Q: How does a nanobody grip a surface that mixes aromatic rings, charged side chains and glycine-containing loops? Each asks for different chemistry, and any polar group that gets buried needs a partner to replace water. The target is an LmsL-like C-type lectin from Ptychodera flava, possibly one domain of it.

Target sequence: MLYRVLSLLFIVWEVSAVYYEAEDKYSSSVCPQYWYPYKDSCYRFFDYEVNWSLAESECRLYGFNSHLVSIHSVDENDFVFAFQGGFNNMWIGLNDAAETGTYRWSDGSPFDFYTWQPDQPDHSCGLRCSSDCVEMAAWSSYSDRWNDEDCDQNRRFICKQPQTLA

Starting nanobody: QVQLQESGGGSVQAGGSLRLSCVASGSILRILTMDWYRQAPGKQRELVAGINIFGSTKYGDFVKGRFTISRDNAKNTVYLQMDSLKPEDTAVYYCAAGLLLSADDFRKYWGHGTQVTVSS

A: All structures and binding outcomes here are computed predictions, with no assay behind them. Numbering runs sequentially along each chain and follows no antibody scheme. Each variant is built on and compared with the best design so far, called the template.

Q: What is the expected affinity change for F106L, in CDR3?

A: A decrease. Leucine keeps the position hydrophobic but gives up the flat ring. Neither this variant nor the starting nanobody is placed reliably on the target, so contacts cannot explain the loss.

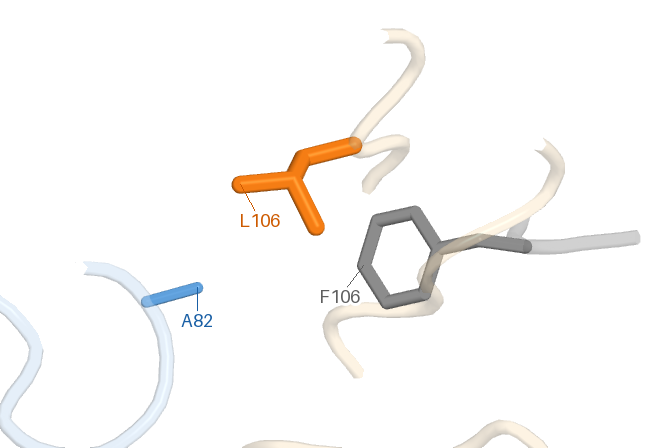
F106L near target Ala82, with the old binder laid onto the new pose and the old side chain gray, the new one orange and target residues blue. Each close-up shows one of several predicted models, with close polar atoms joined by dashes; the discussion ignores those that don't recur across predictions.

Q: Does F106M strengthen or weaken the complex?

A: It is predicted to weaken it. Flexible methionine may be a poor substitute for a rigid ring, though the binding geometry remains uncertain. The template keeps Phe106.

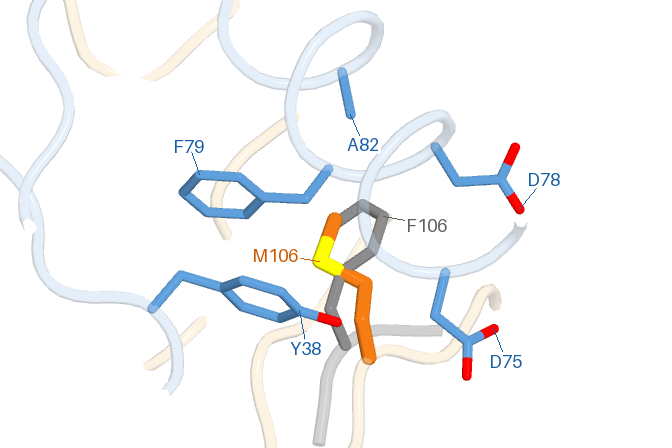
F106M beside target Tyr38, Asp78, Phe79 and Ala82.

Q: How does N52Y+F106V stack up against the template?

A: Behind it in predicted binding. CDR2 gains a bulky ring while CDR3 loses one. With two mutations and no dependable pose, neither can be singled out.

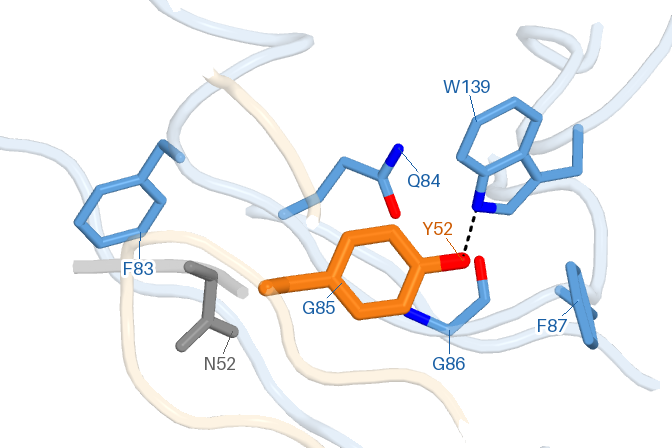
N52Y near target Phe83, Gln84, Phe87 and Trp139.

Q: How does binding shift, if at all, with A103L?

A: The prediction hardly moves. A larger hydrophobic side chain at this CDR3 position brings no evident benefit, and the pose stays unresolved. The starting design is still the template.

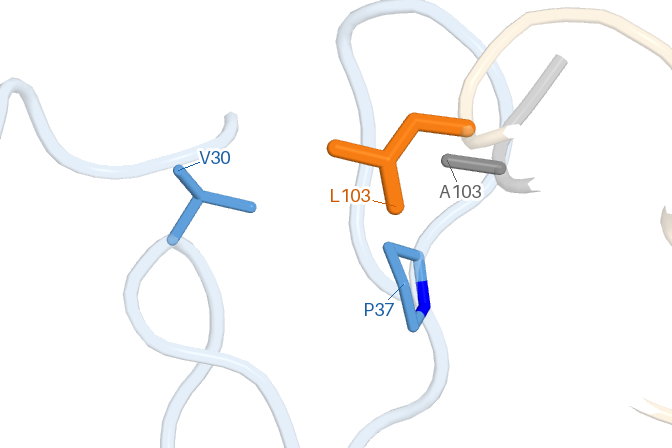
A103L near target Val30 and Pro37.

Q: Up, down or flat: binding after L29Y?

A: Up, as modelled, and L29Y is carried forward. The nanobody now has a defined pose, yet its new CDR1 tyrosine makes no consistent contact with the target. An effect on loop shape is possible, but the contacts do not explain the gain.

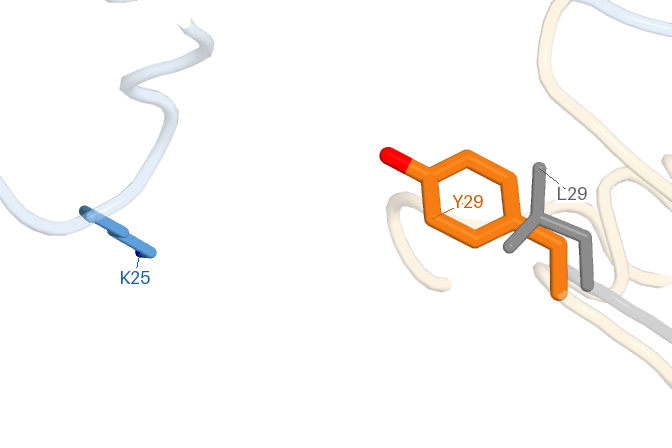
L29Y shown with target Lys25.

Q: What affinity change is expected from T33F, also in CDR1?

A: A decrease. The template's Thr33 rests against target Ala82, and with phenylalanine the pose becomes uncertain. There is probably too little room for a ring.

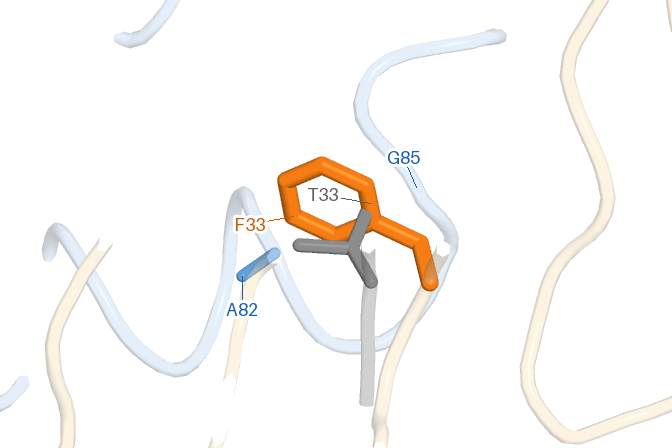
T33F near target Ala82 and Gly85.

Q: Does G50A strengthen or weaken the complex?

A: It weakens the predicted complex. Gly50 in CDR2 just grazes target Phe87, and the alanine variant has no clear placement. Even a methyl group may crowd that ring or disturb the binder's own packing.

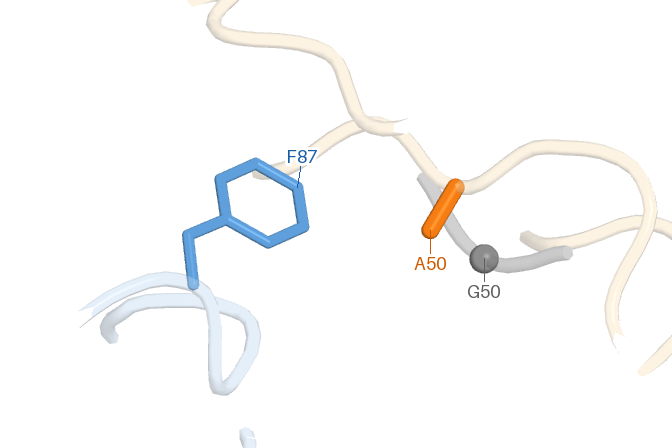
G50A beside target Phe87.

Q: How does S56Y+K58V+L100M compare with the template?

A: Its computed binding falls behind. In the template, CDR2's Ser56 and Lys58 lie against target Phe87, with the lysine also reaching target Trp139, while CDR3's Leu100 meets target Tyr38 and Phe79. The variant loses that defined pose. Valine may be too short to stand in for lysine, but any of the three mutations could be responsible.

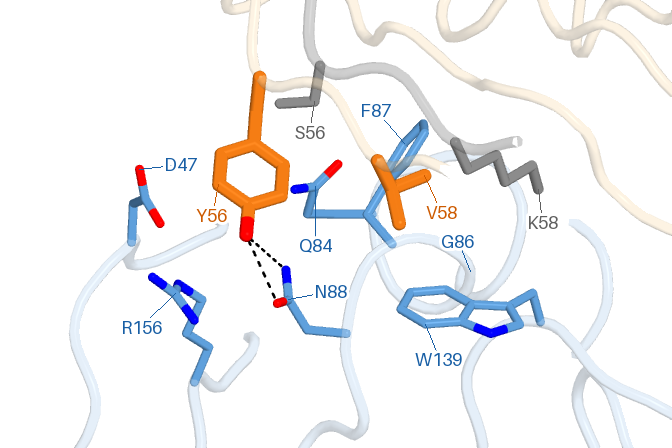
S56Y and K58V amid target residues including Gly86, Phe87 and Trp139.

Q: Does binding shift with A103P?

A: Not appreciably in the prediction, so the template stays. Both alanine and proline form a backbone-to-backbone hydrogen bond with target Lys39, which may be why the side chain matters little here. Elsewhere, binder Leu32 trades contact with target Tyr36 for Ala82.

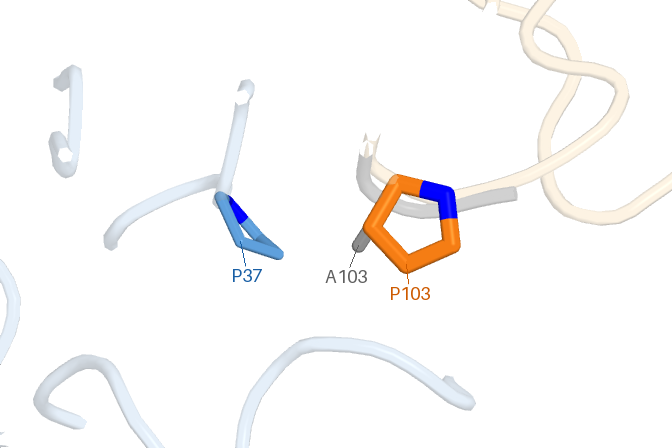
A103P beside target Pro37.

Q: Up, down or flat after F106Y?

A: Predicted binding is far down. Binder Phe106 nestles among target Tyr38, Asp78, Phe79 and Ala82, and adding a hydroxyl leaves no trustworthy pose. Taken with the leucine and methionine results, this suggests a snug pocket that favors a ring and cannot accommodate a polar tip.

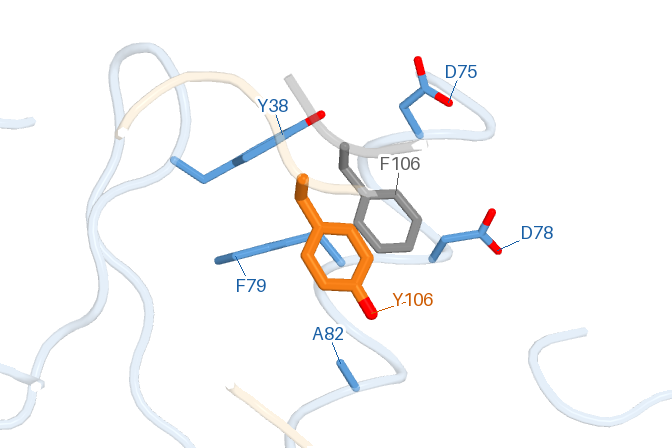
F106Y among target Tyr38, Asp75, Asp78, Phe79 and Ala82.

Q: What is the expected affinity change for R30L+I53L?

A: An increase, making this the new template. In CDR1, Arg30 both hydrogen-bonds to and leans on target Tyr36, and Leu30 keeps only the packing. In CDR2, Ile53 touches the same tyrosine, while Leu53 also reaches target Phe83. Binder Leu32 again moves from target Tyr36 to Ala82. Better hydrophobic fit may outweigh the lost hydrogen bond, though the credit cannot be divided between the mutations.

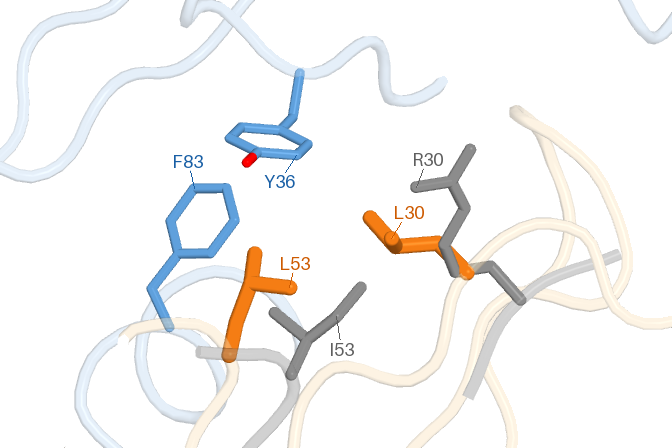
R30L and I53L with target Tyr36 and Phe83.

Q: Does S56G strengthen or weaken the complex?

A: It is predicted to strengthen it, and joins the template. Binder Ser56 sits against target Phe87, whereas glycine only brushes it, so added contact is not the explanation. Glycine may let the CDR2 turn relax, or spare it the cost of partly burying a hydroxyl.

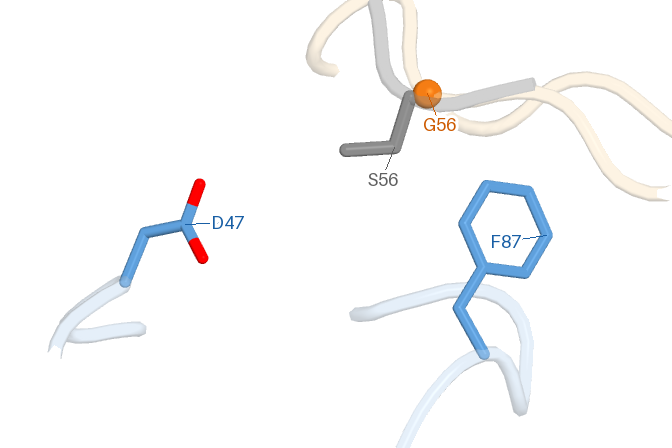
S56G with target Asp47 and Phe87.

Q: How does Y29H+L32F stack up?

A: Far behind the template in modelled binding. In CDR1, Tyr29 now lightly touches target Pro37, and Leu32 fits against target Phe79, Ala82 and Phe83. The variant cannot be placed with confidence. Crowding by the larger Phe32 is plausible, but the pair also removes the tyrosine that helped earlier.

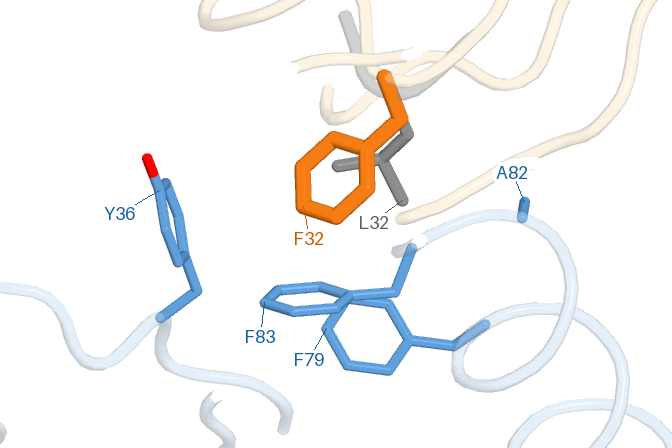
L32F among target Tyr36, Phe79, Ala82 and Phe83.

Q: How does binding shift, if at all, with T33H+L53F?

A: The prediction shifts sharply downward. Binder His33 keeps threonine's contact with target Ala82 and adds Gly85, while Phe53, like the leucine before it, meets target Tyr36. The losses are nearby: binder Phe54 leaves target Phe83, and binder Lys58 loses its hydrogen bond to the backbone of target Gly85. One or both larger side chains may push CDR2 out of position.

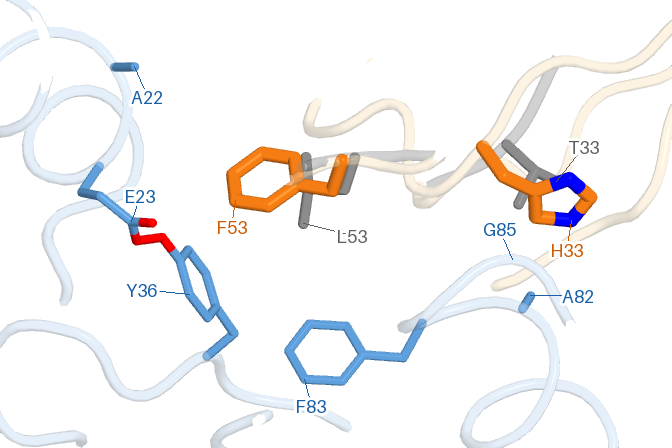
T33H and L53F with target residues including Tyr36, Ala82, Phe83 and Gly85.

Q: Up, down or flat: G98A+A103P+D104R, all in CDR3?

A: Up in the prediction, and all three enter the template. Binder Ala98 just reaches target Ala82, where glycine has no lasting contact. Pro103 preserves alanine's packing with target Pro37 and backbone bond to target Lys39. Binder Asp104 only skims target Tyr38 and Lys39, but Arg104 lies along that lysine and forms a salt bridge with target Asp40. The charge reversal is an attractive explanation, since A103P alone is neutral on an earlier template, but no variant separates it from G98A.

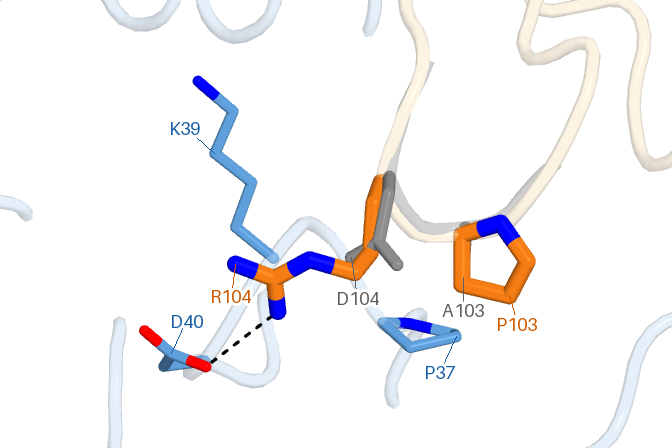
A103P and D104R with target Pro37, Lys39 and Asp40.

Q: What affinity change is expected for L32V?

A: A decrease, so the template keeps Leu32. Valine still touches target Ala82 and Phe83 but no longer reaches Phe79, probably leaving a gap in the hydrophobic packing.

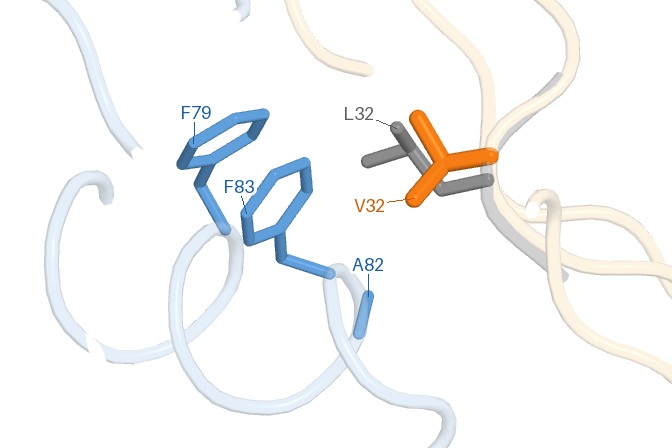
L32V beside target Phe79, Ala82 and Phe83.

Q: Which design comes out best overall?

A: The one carrying L29Y+R30L+I53L+S56G+G98A+A103P+D104R. Its predicted binding is far better than the starting nanobody's, and its interface is modelled with confidence.

Its sequence: QVQLQESGGGSVQAGGSLRLSCVASGSIYLILTMDWYRQAPGKQRELVAGINLFGGTKYGDFVKGRFTISRDNAKNTVYLQMDSLKPEDTAVYYCAAALLLSPRDFRKYWGHGTQVTVSS

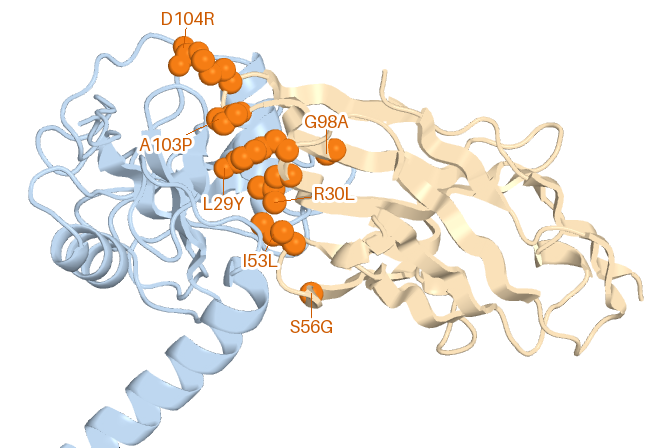
The whole final complex, with the target pale blue, the binder pale orange and side chains that differ from the start as orange spheres.

Q: What does this target want from a binder?

A: The predictions favor closely sized hydrophobic side chains around target Phe79, Ala82 and Phe83, especially phenylalanine at binder position 106 and leucine at 32. Binder Leu30, Leu53 and Phe54 cover target Tyr36, and binder Leu100 lies on target Tyr38 and Phe79.

Polar contacts complete the modelled interface. Binder Arg104 and Lys108 pair with target Asp40 and Asp78, respectively, while binder Asn52, Lys58 and Pro103 hydrogen-bond to the target's backbone. Binder Tyr29 and Gly56 are also favored, for reasons the contacts leave open.

On the binder, the predictions argue against removing the ring or adding a hydroxyl at 106, shortening Leu32, or enlarging Thr33 or Gly50. Rings at 32 and 53 are suspect too, although each appears only alongside another mutation.